# Designing a nanobody against a Thermoflexus toxin-antitoxin protein

The target is the cytotoxic translational repressor of a toxin-antitoxin stability system from Thermoflexus.

Target sequence: MLTIRFSRKALKDLERLPTKHRQQILEHIALLAEEANPRLTKIRHDRGLLLSHRAGEYRLYVQRGRGLLQILGIRKRNDAYR

Starting nanobody, numbered sequentially rather than by an antibody scheme: EVQLQASGGGLVQPGGSLRLSCAASGITISIYTMSWYRQAPGKQREVVATISPRGVLMYQDSVEGRFTISRDMAKNTVYLQMNSLKPEDTAVYFCNAWNPKNPDENYWGQGTQVTVSS

Predicted starting complex, target first:
């Protein structure tokens, strides 16, 4: 089970969401932290490892460390309404 | 009636410690996502620490390593241990309970003031 840390940017992204969406994202993050092998997509390897995870209408950008998951950002998915 | 009663705030010097308590009644905290939020004057309310029903711990970056969220199921109480307090931690702190399986269940406690000043 991983400990979750929100970067300052991710915190601002989170606080701008409607309350319902913010709480749903917190629940998605909790479920992600409980998985032994979470499904994370590698999206950058020329500047270090950046991973993403789909959370409903949103995509989480994360960085994994030892026993830690850093939430770096939250963006609305372009395909969430298509 | 659901009540979340926050306490333990006060005035403390930089580097000091406080322990906030959030005693819950009308719900059993084990099935709720429990959070501490804070709001400084002129700022938006922000999440500080969260503990999920299964015990996942979540912290904002600025408090990780200094603050610890915990809960005591027997006392139906959530705690925030705040160590190495800084002036920027000055805020009203609020307890929140949210049921991820029934999102309409979203409860807020009254705030408790934390002031870090020399």
């Amino acid at each position: 089970m991983l400990t979750i840390r929100f970067s300052r940017k991710a915190l601002k992204d989170l606080e701008r969401l409607p309350t319902k969406h913010r709480q749903q994202i917190l629940e998605h993050i909790a479920l992600l932290a409980e998985e032994a092998n979470p499904r994370l997509t590698k999206i950058r390897h020329d500047r270090g490892l950046l991973l993403s995870h789909r959370a409903g209408e949103y995509r989480l950008y994360v960085q994994r460390g030892r026993g830690l998951l850093q939430i770096l950002g939250i963006r609305k998915r372009n395909d969430a309404y298509r | 009636e659901v009540q979340l009663q926050a306490s333990g705030g006060g005035l403390v010097q930089p580097g000091g410690s406080l322990r906030l308590s959030c005693a819950a009644s009308g719900i059993t905290i084990s099935i709720y996502t429990m959070s501490w939020y804070r709001q400084a004057p002129g700022k938006q309310r922000e999440v500080v620490a969260t503990i999920s029903p299964r015990g996942v711990l979540m912290y904002q970056d600025s408090v990780e390593g200094r603050f610890t969220i915990s809960r005591d199921m027997a006392k139906n109480t959530v705690y925030l241990q705040m160590n190495s307090l800084k002036p920027e931690d000055t805020a009203v702190y609020f307890c929140n309970a949210w049921n991820p399986k029934n999102p309409d269940e979203n409860y807020w406690g009254q705030g408790t003031q934390v002031t870090v000043s020399s």

All structures and binding changes here are computed predictions, not measurements.

## The CDR2 strand and loop

Round 1 makes Y59T, and the nanobody is predicted to grip the target far more loosely than the starting design does. The binder's Y59, in CDR2, packs against the target's T3 and forms backbone hydrogen bonds with I4 and F6, pairing with a target strand. Threonine keeps those backbone groups, yet no reliable complex emerges. The large aromatic side chain may help hold the pairing in place.

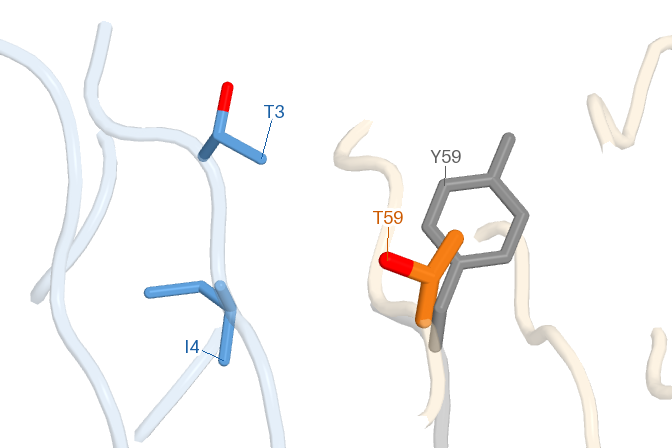
Close-up of Y59T beside the target's T3 and I4, with the old side chain in gray, the new one in orange and target residues in blue. Dashes in these pictures mark polar contacts in a single prediction; a bond that most other predictions lack is treated as absent in the text.

Round 2 combines R54E and Y59E, giving what is probably a much worse binder. The binder's R54, also in CDR2, forms a salt bridge with E34 on a target helix, so glutamate would turn attraction into repulsion. The tyrosine disappears as well, and with no dependable structure the two effects cannot be separated.

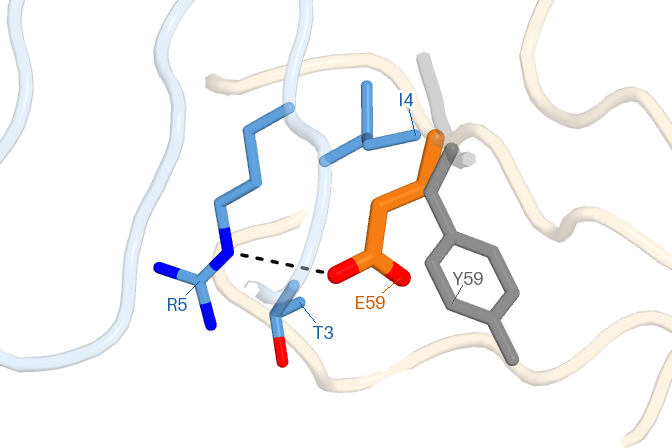
Close-up of Y59E with the target's T3, I4 and R5.

In round 3, R54K with L57A is likely a large setback. Lysine keeps the positive charge facing the target's E34, but has less reach and fewer hydrogen-bond donors than arginine. The binder's L57 bonds to the target's I4 through its backbone, which alanine could also do. The binding mode becomes uncertain, and either substitution could be responsible.

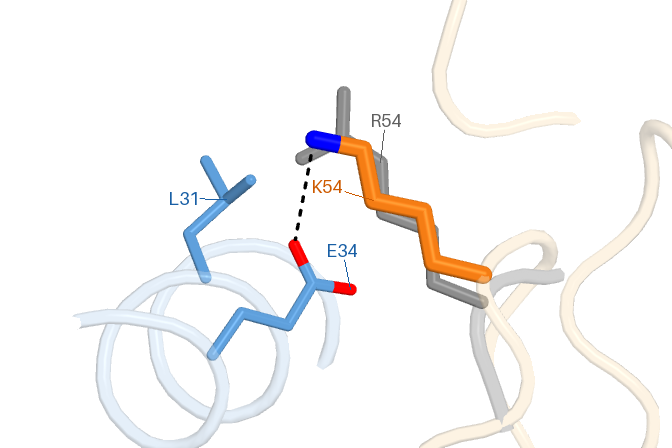
Close-up of R54K with the target's L31 and E34.

Once V56S is made in round 4, the predicted grip is far weaker than that of the best design so far. The binder's V56 nestles against the target's M1, A30, A33 and E34, a largely nonpolar patch. Serine is smaller and polar, and the complex no longer takes a clear shape. This spot appears to need a hydrophobic side chain.

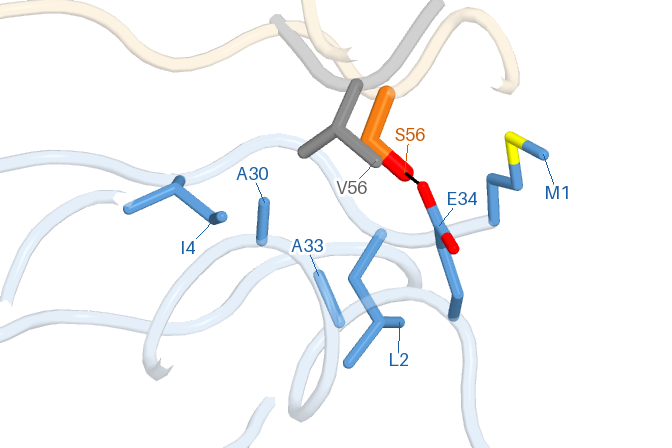
Close-up of V56S among the target's M1, L2, I4, A30, A33 and E34.

Round 5 tries L57I alone: probably a worse binder. The original leucine meets the target's I4 only through a backbone hydrogen bond, so the contacts do not explain why the isoleucine version has no convincing placement. Branching close to the backbone might disturb the local shape of CDR2.

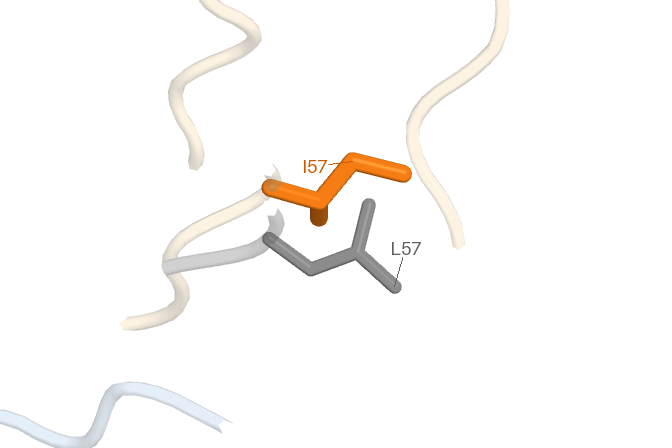
Close-up of L57I, with no target residue near enough to draw.

Round 6 pairs R54K with V56G and is likely a major step back. Glycine removes the side chain that sits against the target's M1 and A30 and makes the loop more flexible, while lysine alters the salt bridge to E34. The docking is again uncertain. Losing the valine could be enough, judging by V56S, so this says little about lysine itself.

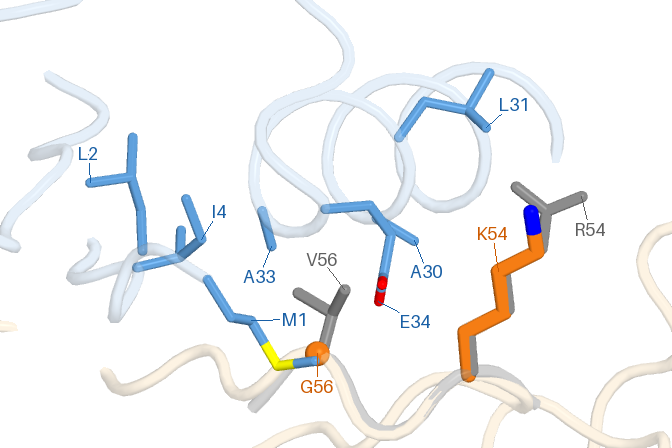
Close-up of V56G and R54K with the target's M1, L2, I4, A30, L31, A33 and E34.

## CDR3, CDR1 and the middle of the strand

With P100Y in round 7, the binder is expected to hold the target more loosely than the best design so far, which is still the starting sequence. The binder's P100, in CDR3, rests against E27 on the target helix. Tyrosine is much bulkier and lacks proline's constraint on the backbone. Either difference could explain why no trustworthy complex forms.

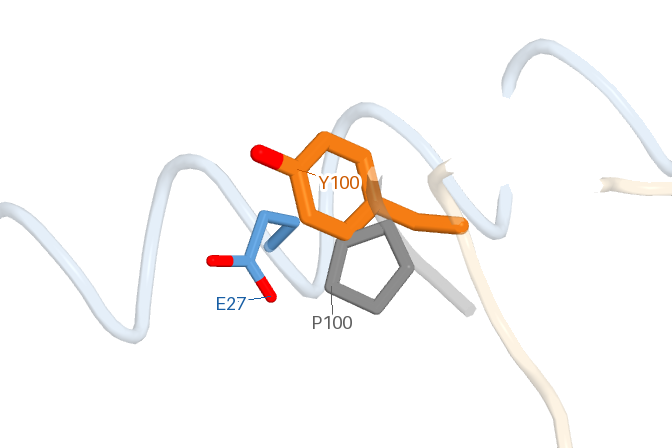
Close-up of P100Y beside the target's E27.

Round 8 makes I31T, probably a neutral change. This CDR1 position has no lasting contact with the target as either isoleucine or threonine, so the added polarity seems to matter little. The substitution is not carried forward.

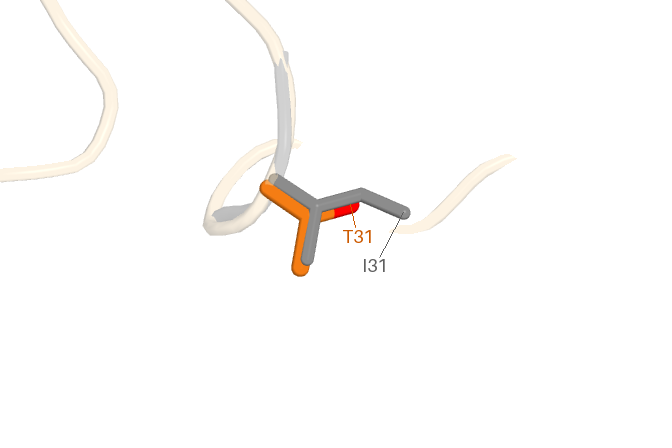
Close-up of I31T, with no target residue within drawing range.

In round 9, M58A with Y59M is likely a severe setback. The binder's M58 reaches into a hydrophobic cluster made of I4 and F6 from the target's strand and L26, I29 and A30 from its helix. Flexible, nonpolar methionine suits such a recess, and alanine would leave most of it empty. However, the tyrosine next to the target's T3 changes too, so the loss of a well-defined complex cannot be pinned on M58A alone.

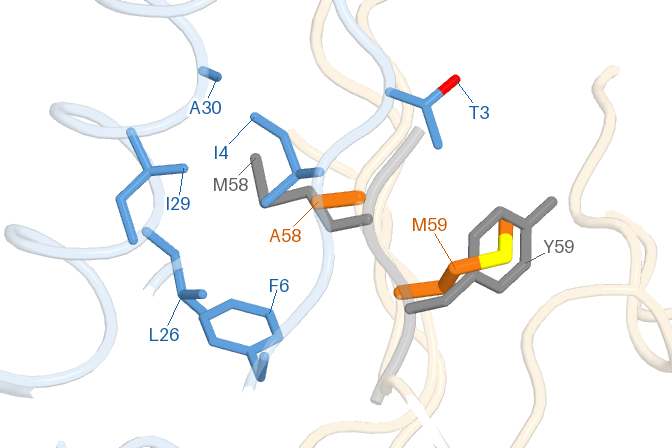
Close-up of M58A and Y59M with the target's T3, I4, F6, L26, I29 and A30.

Once Y59Q and P100V are made in round 10, the modelled grip is far looser than that of the best design so far. Glutamine replaces the aromatic ring beside the target's T3, and valine replaces the rigid proline beside its E27. No clear binding mode remains. Both positions have already proved sensitive in the predictions, and both may contribute here.

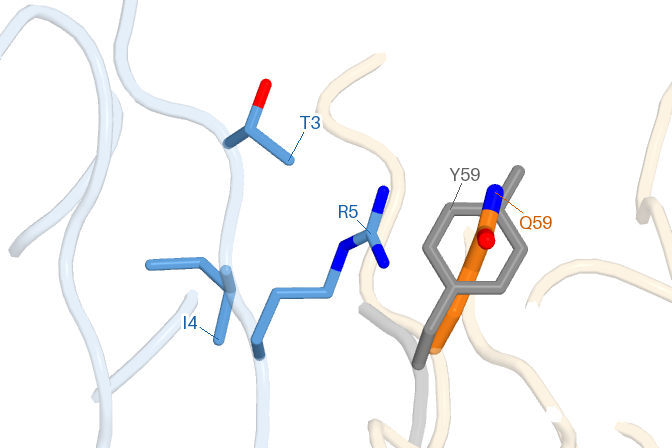
Close-up of Y59Q with the target's T3, I4 and R5.

## Around the target's Q23

Round 11 introduces N106D: probably a far worse binder. The binder's N106, in CDR3, hydrogen-bonds to Q23 on the target helix. Aspartate has nearly the same shape, but cannot donate a side-chain hydrogen bond and carries a negative charge. The variant has no reliable placement, perhaps because that charge is costly to shield from water at the interface.

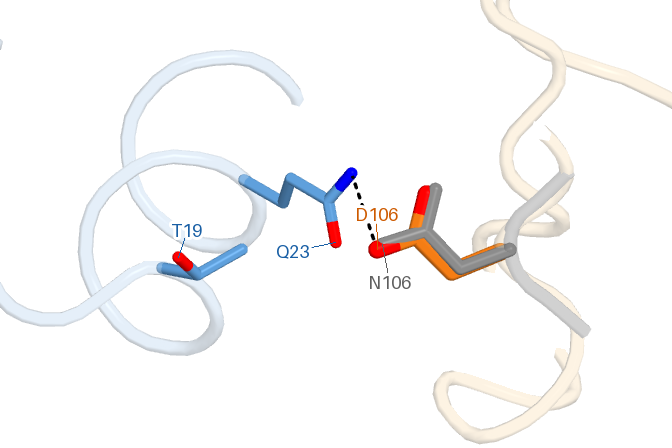
Close-up of N106D with the target's T19 and Q23.

In round 12, W98I is likely an improvement. The binder's W98, in CDR3, lies against the target's Q23 and E27. The smaller isoleucine keeps only the Q23 contact, and the binder's P103 now packs against Q23 as well. Meanwhile, the binder's E46 loses touch with the target's E15, M58 with L26, and N106 gives up its hydrogen bond to Q23.

Less bulk may let CDR3 settle more comfortably on the helix, though the contacts alone do not show why. The N106 bond is evidently dispensable here, which points toward charge as the trouble with N106D. W98I is carried forward, making this the best design so far.

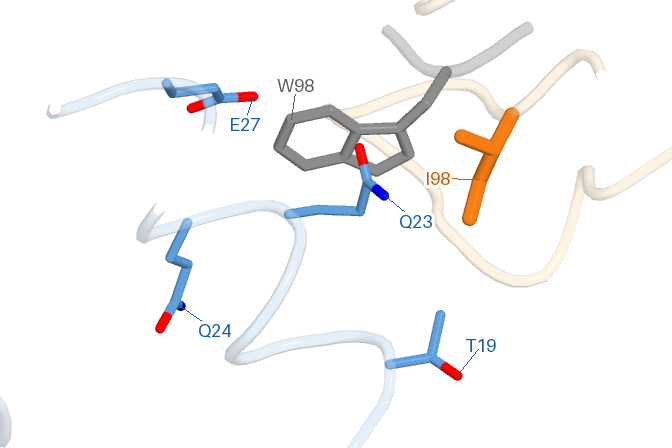
Close-up of W98I with the target's T19, Q23, Q24 and E27.

With L57V and P100L added in round 13, the binder is predicted to hold on far less tightly than the W98I design. Valine branches near the backbone, as isoleucine did, at the position bonded to the target's I4. Leucine removes the proline ring next to the target's E27. The complex is too uncertain to show which matters more.

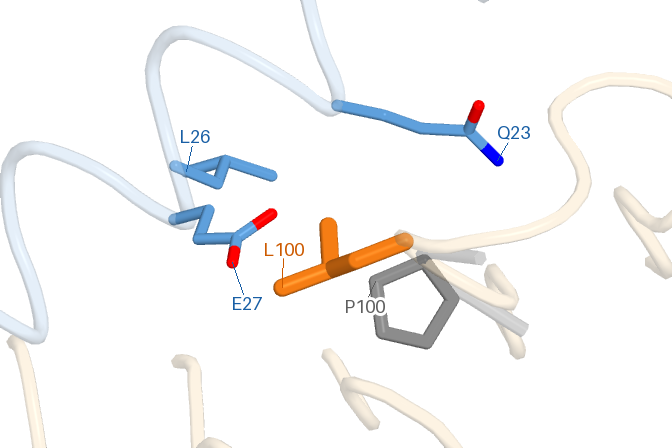
Close-up of P100L with the target's Q23, L26 and E27.

Round 14 retries P100Y, now on top of W98I, and the result is probably a much worse binder. The proline still sits against the target's E27 beforehand, and tyrosine again leaves no credible complex. Shrinking residue 98 has apparently not made room for it. Every replacement tried at 100 is consistent with CDR3 needing proline's compactness or stiffness.

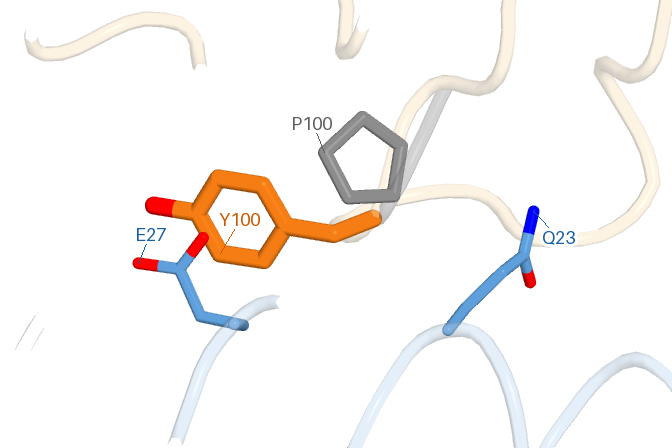
Close-up of P100Y with the target's Q23 and E27.

## The loops facing the target helix

In round 15, P53S with L57K is likely a step forward. The binder's P53, in CDR2, has no consistent target contact, whereas serine just brushes the target's E27. Lysine at 57 keeps the backbone hydrogen bond to the target's I4, and the binder's T33, in CDR1, gains a hydrogen bond to Q23.

Serine may relax the loop, and lysine, like leucine, is unbranched near the backbone. Neither was tried alone, so the credit is shared, but position 57 clearly need not be hydrophobic in these models. Both substitutions join W98I in the best design so far.

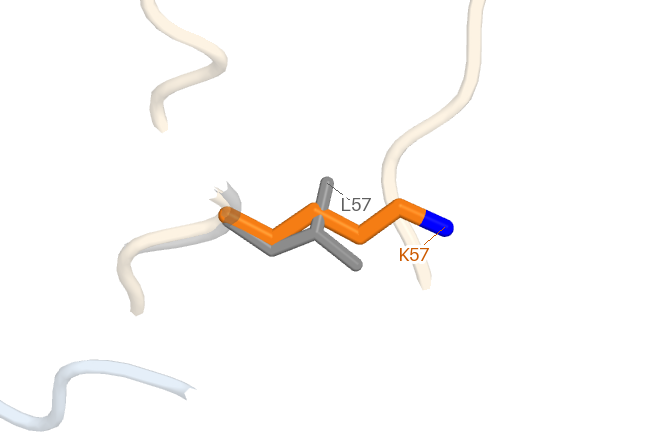
Close-up of L57K, with no target residue close enough to show.

Once E105D is made in round 16, the predicted grip is about as tight as that of the best design so far. Neither acid at this CDR3 position keeps a steady contact with the target. Elsewhere, the binder's P103 picks up packing against the target's K20, while T33 loses its hydrogen bond to Q23, changes that may roughly cancel. E105 stays.

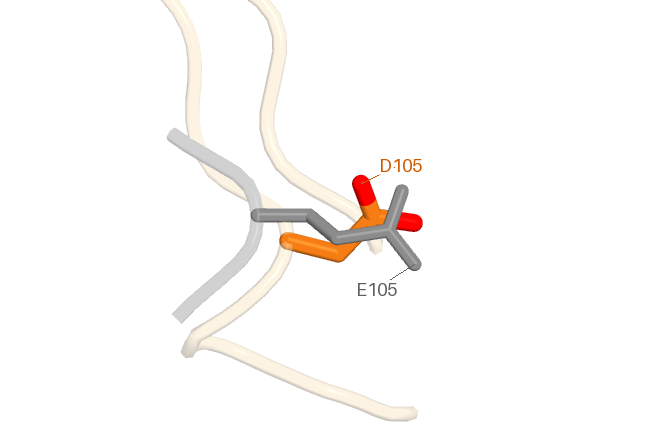
Close-up of E105D, with no target residue near enough to draw.

Round 17 combines R54L and V56I: probably a far worse binder. At this stage the binder's R54 packs against the target's L31 and E34 and forms a salt bridge with E34, while V56 touches M1, A30 and A33. Leucine could suit L31 but gives up the charge, and isoleucine may crowd the valine's shallow site. Without a dependable complex, both remain suspects.

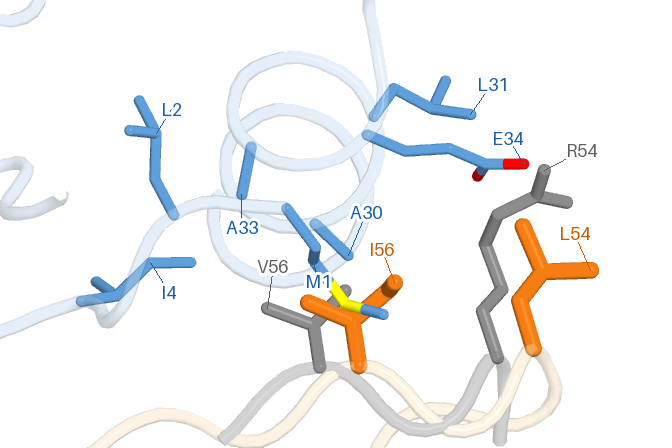
Close-up of V56I and R54L with the target's M1, L2, I4, A30, L31, A33 and E34.

In round 18, S52I is likely an improvement. The binder's S52, in CDR2, only grazes the target's A30, while isoleucine lightly touches L26, E27 and A30. The binder's T33 now packs against the target's Q23, and framework residue Y37 gains packing and a hydrogen bond with E15. In exchange, R54 loses its packing on L31 and E34, though not the salt bridge, and V56 leaves A33.

Isoleucine's own contacts are faint, so the gain may come partly from a larger nonpolar side chain shifting how the nanobody sits on the helix. S52I is kept.

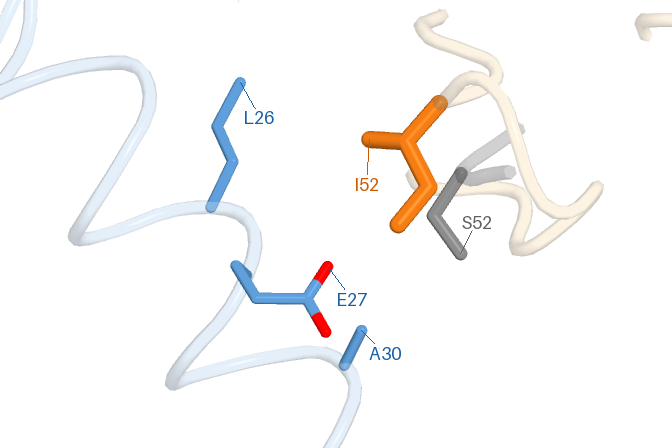
Close-up of S52I with the target's L26, E27 and A30.

## What the target wants

The best design overall carries S52I, P53S, L57K and W98I. Its interface is modelled with confidence, and it is predicted to bind far better than the starting nanobody.

Final sequence: EVQLQASGGGLVQPGGSLRLSCAASGITISIYTMSWYRQAPGKQREVVATIISRGVKMYQDSVEGRFTISRDMAKNTVYLQMNSLKPEDTAVYFCNAINPKNPDENYWGQGTQVTVSS

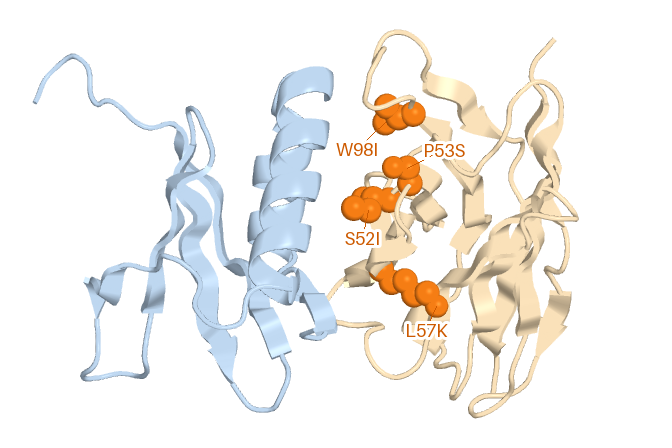
The whole final complex, with the target in pale blue, the binder in pale orange and the side chains that differ from the start as orange spheres.

The predictions favor a binder that pairs with the target's first strand and fills the groove beside it. The binder's Y59 bonds backbone to backbone with the target's I4 and F6, and D61 does so with F6. M58 supplies a long hydrophobic side chain to the cluster of I4, F6, L26, I29 and A30, while compact, nonpolar V56 covers M1 and A30. Tyrosine is the choice at 59, since every variant replacing it fares far worse.

Around this core, the models place complementary charges. The binder's R54 forms salt bridges with the target's E27 and E34, E64 with R5, and E46 with R8, although the binder's R38 also lies close to that like-charged R8. Y37 offers a hydrogen bond to the target's E15. Of these positions only 54 was varied, and never alone.

Along the helix, the predictions favor moderate nonpolar side chains: isoleucine at binder positions 52 and 98, and proline at 100. I98, P100 and T33 gather around the target's Q23, and P103 rests on T19 and K20. Serine at 53 and lysine at 57 are supported as a pair, while the conservative changes at 31 and 105 make little difference.

The predictions argue against a small polar residue at 56, branching near the backbone at 57, a bulky aromatic at 100 and a negative charge at 106.